Researcher: The target is a 2Fe-2S ferredoxin from Cytophagales, and the site is made mostly of loops.

Target sequence: MPKVVIKNLKHKEFTFENSQHTILQGLQAAGQDFMFACGGKGRCTTCRVRVLEGAELLSELTAAEYKFATQGRLQPDERLTCQAQIITNHTTQHLVLYVPKPCQLPHLEYNE

Starting minibinder: NRELNKALRLFRKMVKIFYEEMRKLKEEDWNDFIFRDNMRSLKILFKIVKTPKDKRIILNELSKGFDEAIDKVLAEQ

Folding the sequences together gives this model.
Amino acid sequence: MPKVVIKNLKHKEFTFENSQHTILQGLQAAGQDFMFACGGKGRCTTCRVRVLEGAELLSELTAAEYKFATQGRLQPDERLTCQAQIITNHTTQHLVLYVPKPCQLPHLEYNE
Amino acid sequence: NRELNKALRLFRKMVKIFYEEMRKLKEEDWNDFIFRDNMRSLKILFKIVKTPKDKRIILNELSKGFDEAIDKVLAEQ
């Protein structure tokens, strides 16, 4: 499994145990609070994240993500963490994430 | 825990209001409303509960409540 890094949460690192987990499920399993308002069902963009490195490690866009992208609510370098799954074909690469300001939780300290 | 119970009572009212407001909106406005209302609700509730443990409980309960409210709105379509 690739290393997952949240750059603007003090470069916090995670290694997920299950390659079929979404990013959100992996963060929750690791005990990391992360924004999600719709139960993780791809019905809103509150769980979105910017992918700085390792986009090729992620599953294809889902129908929900494609819908928001066509509406301009999901940028080309963003994914919904409740939809994107990590593909385990490459274990030496890192997935580097950045949490956009609107999606930041009010009780956590993000940098940059 | 007194603070957590107070927050959960307010949370139930917030979810009811969330549902009533969302069902009045056009589908195109749902995402912005969910964004705004979720952040406002978290900020209010996080002033009531102080510990990381209680904040995680509130985060998860609010998302669960909003998920159920969204299900109700969708079923009415």
């Amino acid at each position: 499994m690739p290393k997952v890094v949240i750059k603007n949460l003090k470069h916090k690192e995670f290694t997920f145990e299950n390659s079929q987990h979404t990013i959100l499920q992996g963060l929750q399993a690791a005990g990391q609070d992360f924004m999600f308002a719709c139960g993780g069902k791809g019905r809103c963009t509150t769980c979105r994240v910017r992918v700085l490195e390792g986009a090729e490690l992620l599953s294809e866009l889902t129908a929900a993500e494609y819908k928001f992208a066509t509406q301009g609510r999901l940028q080309p370098d963003e994914r919904l963490t409740c939809q994107a799954q990590i593909i385990t074909n490459h274990t030496t690469q890192h997935l580097v994430l950045y949490v956009p300001k609107p999606c930041q939780l009010p009780h956590l300290e993000y940098n940059e | 825990n007194r603070e957590l119970n107070k927050a959960l009572r307010l949370f139930r009212k917030m979810v009811k209001i969330f549902y009533e407001e969302m069902r009045k909106l056009k589908e195109e406005d749902w995402n912005d409303f969910i964004f705004r209302d979720n952040m406002r609700s978290l900020k209010i509730l996080f002033k009531i509960v102080k510990t990381p443990k209680d904040k995680r409980i509130i985060l998860n309960e609010l998302s669960k409540g909003f998920d159920e409210a969204i299900d109700k709105v969708l079923a009415e379509q």

Modeller: Binder helices 2 and 3 cover that site. Every structure and outcome here comes from computer prediction, with nothing measured in an assay.

Researcher: What does Asn31Val/Asn38Met do in helix 2?

Modeller: It ranks lower than the start. Valine loses Asn31's hydrogen bonds to the target's Thr45, while methionine keeps target Ala37 and reaches Met35. The lost bonds may matter, but neither mutation is isolated.

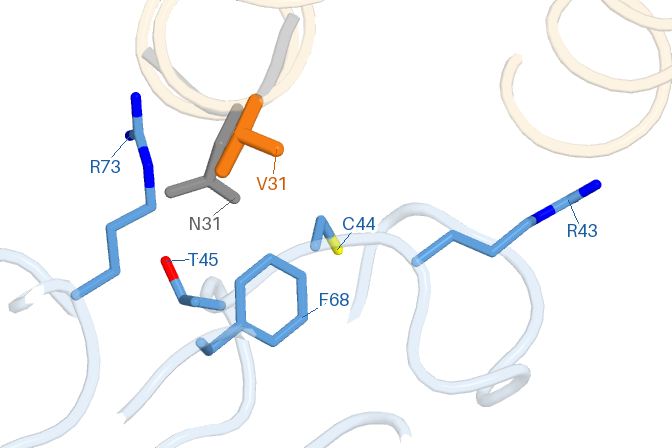
Asn31Val near target Thr45, Phe68 and Arg73, with the old side chain gray, the new orange and target residues blue. Here and below, any dashes link polar atoms that lie close in one sampled model; some don't hold up in repeat predictions, and the text doesn't count them.

Researcher: And Asn31Gly alone?

Modeller: Predicted affinity is far lower. Glycine gives up the bonds to target Thr45 and only grazes Phe68 and Arg73. It may also loosen the helix.

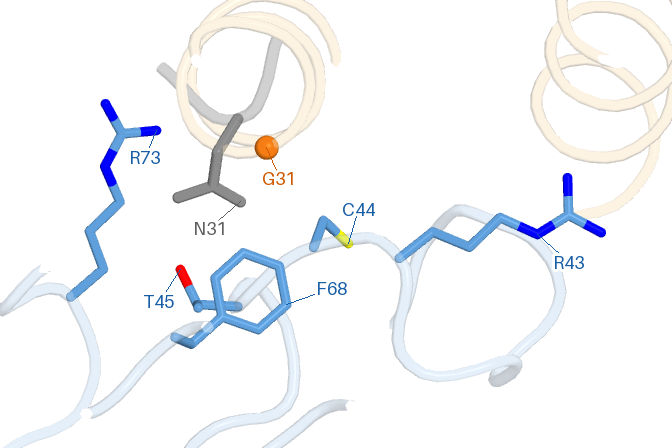
Asn31Gly near target Thr45, Phe68 and Arg73.

Researcher: Met39Lys, also in helix 2?

Modeller: Predicted binding is reduced. Methionine rests against the target's Met35 and Pro106, whereas lysine hydrogen-bonds to the backbone of Lys101 and Pro102. That seems a poor exchange for nonpolar contact.

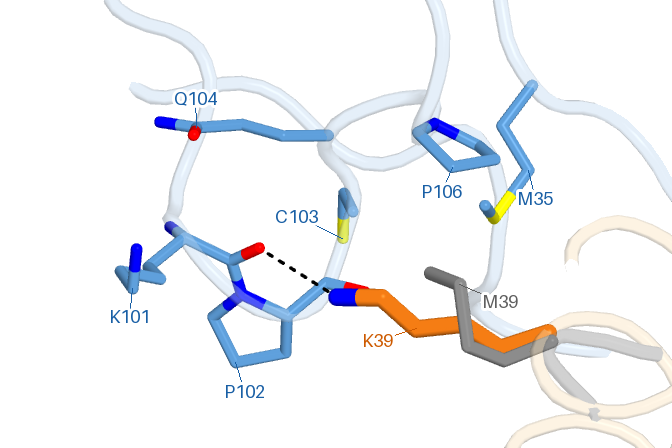
Met39Lys near target Met35, Lys101, Pro102 and Pro106.

Researcher: What about Met39Lys/Asp67Pro, which also changes helix 3?

Modeller: It ranks far lower than the start. Lysine again turns to target backbone, and proline loses Asp67's salt bridges to target Lys41 and Arg43. Since Met39Lys alone costs less, proline probably adds harm, perhaps by distorting the helix.

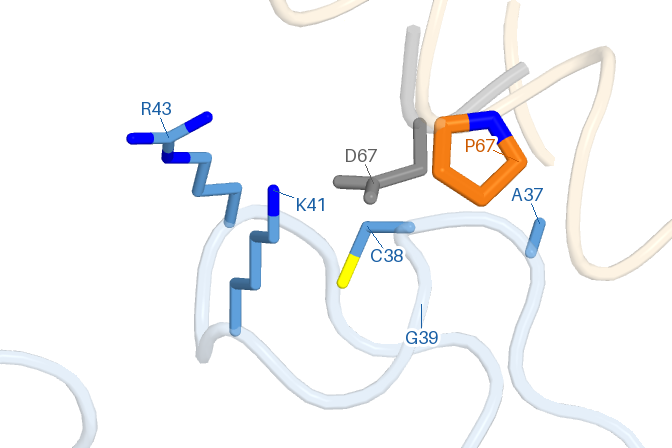
Asp67Pro near target Cys38, Lys41 and Arg43.

Researcher: Asp67His?

Modeller: The predicted effect is negative. Histidine hydrogen-bonds to the target's Cys38 backbone but loses the salt bridges, and binder Asp71 loses its own to target Lys41. The ring may crowd this loop.

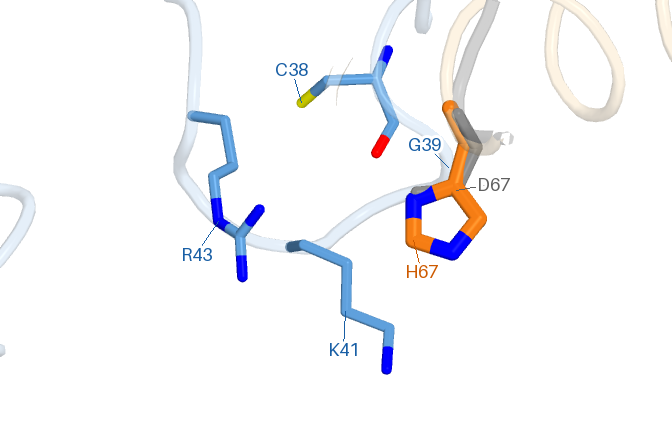
Asp67His near target Cys38, Lys41 and Arg43.

Researcher: Lys55Arg, in helix 3?

Modeller: Predicted binding is essentially unchanged. Either long, positive side chain lies against the target's His107. The start remains the running best.

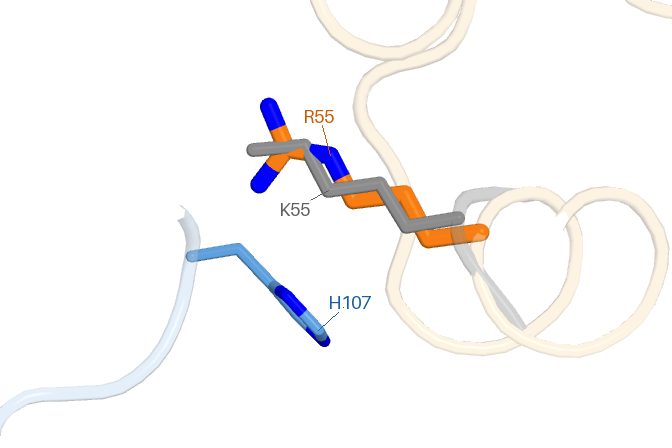
Lys55Arg beside target His107.

Researcher: How does Asp67Phe fare?

Modeller: It is a much poorer predicted binder. Phenylalanine touches target Cys38, Gly39, Lys41 and Arg43 but offers no salt bridge or side-chain hydrogen bond. A bulky, greasy ring seems ill suited to this charged loop.

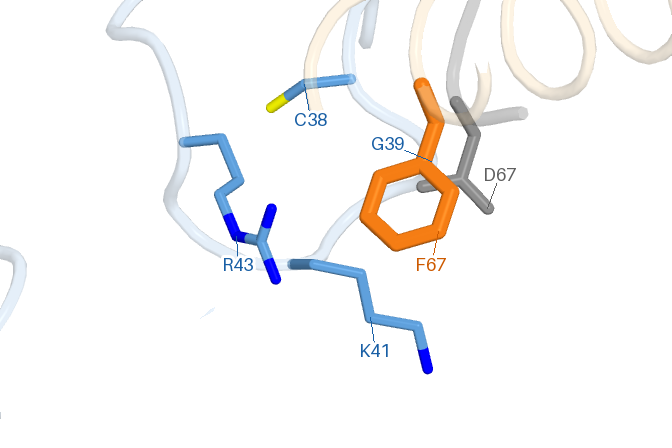
Asp67Phe near target Cys38, Gly39, Lys41 and Arg43.

Researcher: And Asp67Ser?

Modeller: Predicted affinity is higher, making this the running best. Serine replaces the salt bridges with hydrogen bonds to the target's Lys41 and Cys38 backbone. Histidine reaches that backbone too, so the advantage may lie in being small as well as polar.

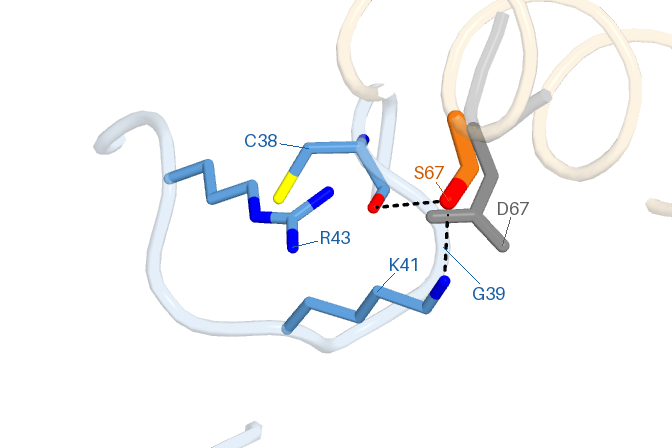
Asp67Ser near target Cys38, Lys41 and Arg43.

Researcher: From there, Asn31Ser/Leu42Phe in helix 2?

Modeller: This step ranks far lower. Serine lacks asparagine's bonds to target Thr45, and phenylalanine keeps leucine's contact with target Met35 but loses Pro106. Either could be responsible.

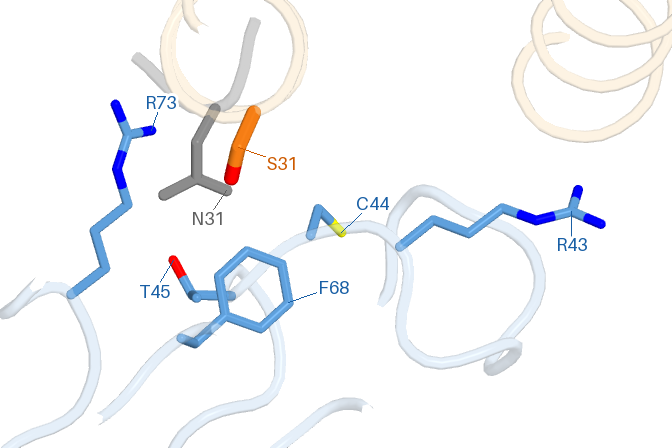
Asn31Ser near target Thr45, Phe68 and Arg73.

Researcher: Leu42Ile/Ser63Pro, spanning both helices?

Modeller: Predicted binding is greatly reduced, and the binder cannot be placed reliably. In the running best, Leu42 meets target Met35 and Pro106, and Ser63 bonds to the backbone of target Phe36 and Gly39. Proline may disrupt helix 3, though isoleucine could contribute.

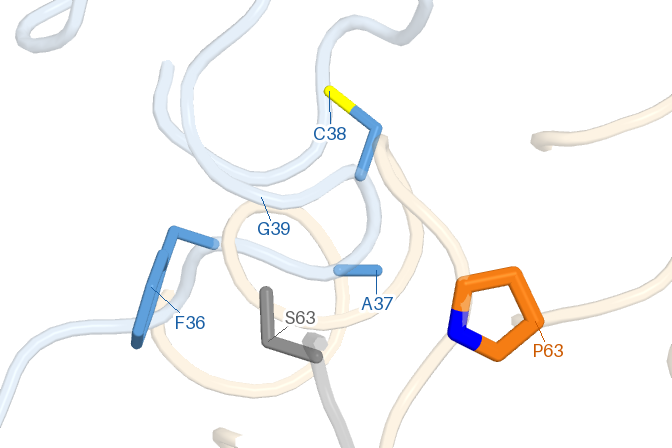
Ser63Pro, laid onto the earlier design's pose, near target Phe36 and Gly39.

Researcher: Phe46Trp, in helix 2?

Modeller: The predicted effect is strongly negative. Both rings sit against target Pro106 and His107, while binder Arg56 and Leu59 lose packing with target Asp33. The larger ring may shift the binder, but the contacts hardly explain so large a drop.

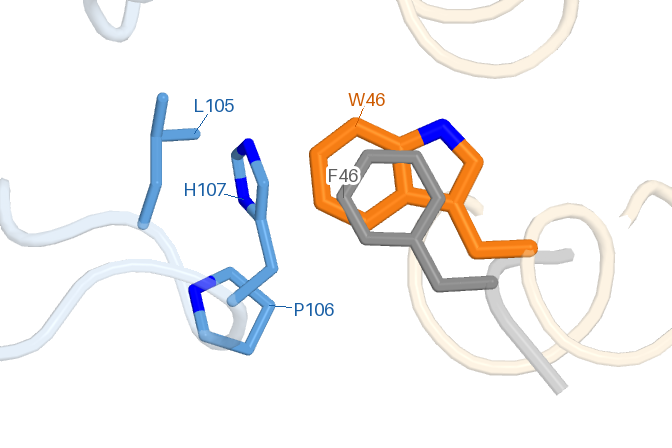
Phe46Trp near target Pro106 and His107.

Researcher: What does Phe35Tyr/Ser63Ala do?

Modeller: It is a better predicted binder and becomes the running best, retaining Ser67. In helix 2, tyrosine keeps phenylalanine's contacts with target Thr45, Thr46, Pro102 and Cys103 and adds hydrogen bonds to Thr45 and Arg48. Alanine drops serine's bonds to target backbone but still touches Phe36. The new hydroxyl or alanine's preference for helices could help, and neither can be credited alone.

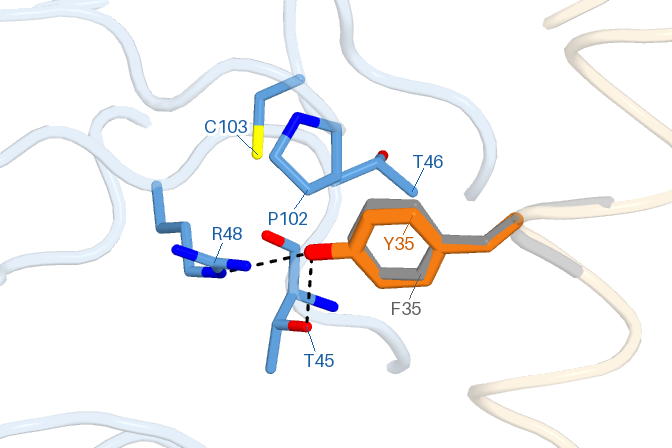
Phe35Tyr near target Thr45, Thr46, Arg48, Pro102 and Cys103.

Researcher: Glu27Arg/Leu74Tyr, in helices 2 and 3 respectively?

Modeller: Predicted affinity is lower. Arginine turns a salt bridge with the target's Lys67 into a close pair of positive charges, while tyrosine, like leucine, leans on target Arg43. Repulsion is a plausible cause, though it isn't isolated.

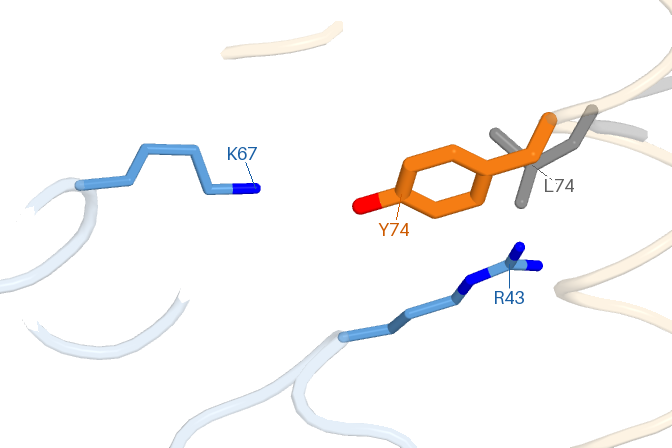
Leu74Tyr with target Arg43 and Lys67.

Researcher: Phe66Tyr, in helix 3?

Modeller: It ranks about level with the running best, which stays. Phenylalanine only brushes the target's Ala37, and tyrosine's fuller contact brings no evident gain.

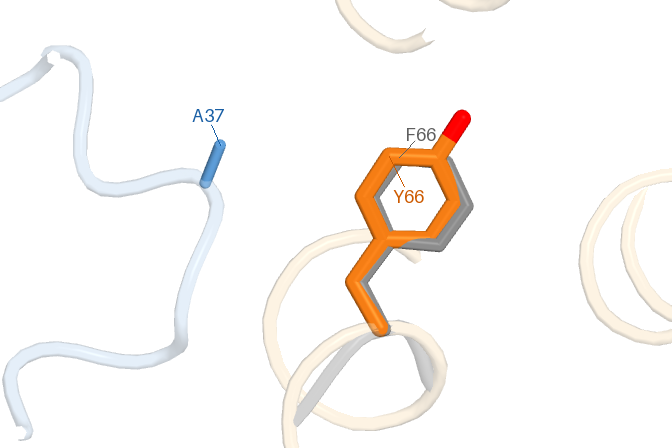
Phe66Tyr beside target Ala37.

Researcher: Glu27Asp/Phe46Pro?

Modeller: This ranks far lower, with no trustworthy pose. The shorter acid may not reach target Lys67. Proline removes the ring that covers target Pro106 and His107 and could kink helix 2.

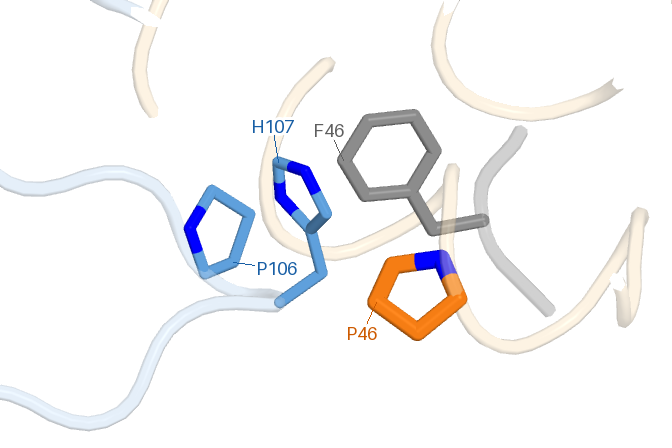
Phe46Pro, laid onto the earlier design's pose, near target Pro106 and His107.

Researcher: Asp32Glu/Leu42Glu, both in helix 2?

Modeller: Predicted binding is sharply reduced, and the placement is again uncertain. Asp32 pairs with target Arg73 in the running best, and glutamate preserves that charge. I therefore suspect the new charge at position 42, facing nonpolar target Met35 and Pro106, though the mutations come together.

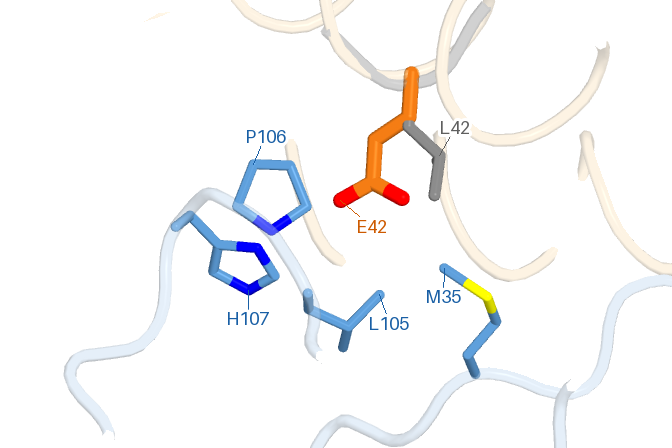
Leu42Glu near target Met35 and Pro106.

Researcher: Asn31Ser/Asp32Arg?

Modeller: It is a far poorer predicted binder. Serine bonds to target Arg73 instead of Thr45, and arginine forfeits Asp32's salt bridge to Arg73. Binder Tyr35 also loses its bonds to target Thr45, suggesting that these polar contacts support one another.

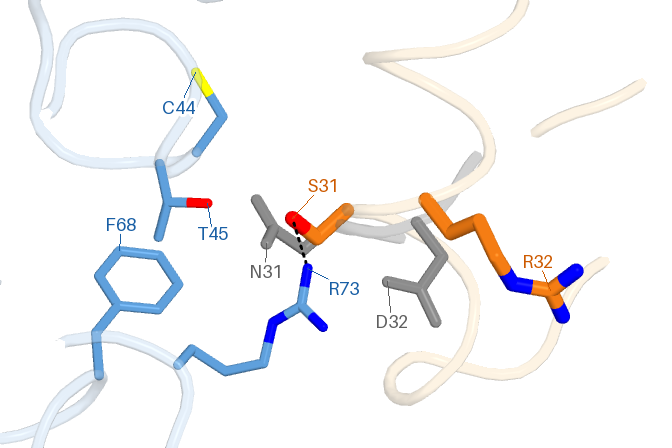
Asn31Ser/Asp32Arg near target Thr45 and Arg73.

Researcher: And Lys55Gln?

Modeller: Predicted affinity is about the same, so it isn't kept. Glutamine touches target His107 as lysine and arginine do, so charge seems unimportant here.

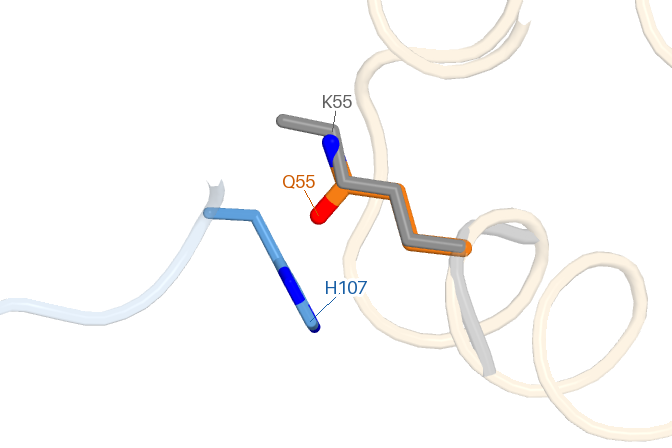
Lys55Gln beside target His107.

Researcher: Which design is best overall?

Modeller: The one carrying Phe35Tyr/Ser63Ala/Asp67Ser. It ranks far higher than the start, and its interface is predicted with confidence.

Final sequence: NRELNKALRLFRKMVKIFYEEMRKLKEEDWNDFIYRDNMRSLKILFKIVKTPKDKRIILNELAKGFSEAIDKVLAEQ

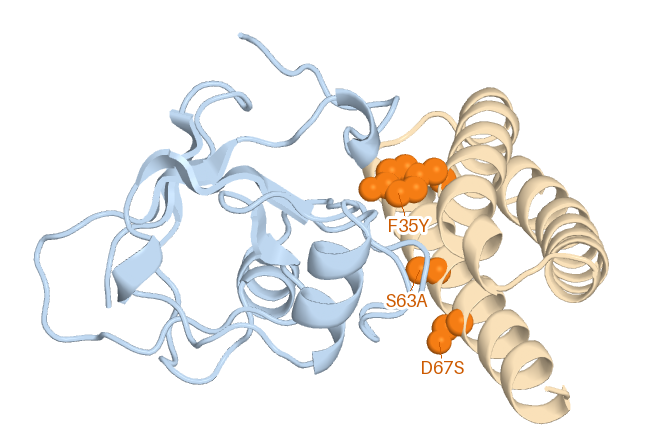
The final complex, with the target pale blue, the binder pale orange and side chains that differ from the start as orange spheres.

Researcher: What does this target want from a binder?

Modeller: On helix 2, the predictions favor Asn31 and Tyr35 hydrogen-bonding to target Thr45, with acids at 27 and 32 facing target Lys67 and Arg73. Nonpolar Met39, Leu42 and Phe46 suit the patch formed by target Met35, Pro106 and His107.

On helix 3, they favor small residues against the loop from target Phe36 to Lys41: alanine at 63, tested only alongside Tyr35, and polar serine at 67. Binder Arg56 forms a salt bridge with target Asp33, as Asp71 does with target Lys41 and Arg43, though neither is varied. Positions 55 and 66 tolerate the changes tried.

The predictions argue against rings at 67, tryptophan at 46, lysine at 39 and replacing Asn31. Less certainly, because these mutations come in pairs, they disfavor helical prolines, a charge at 42 and positive residues at 27 or 32.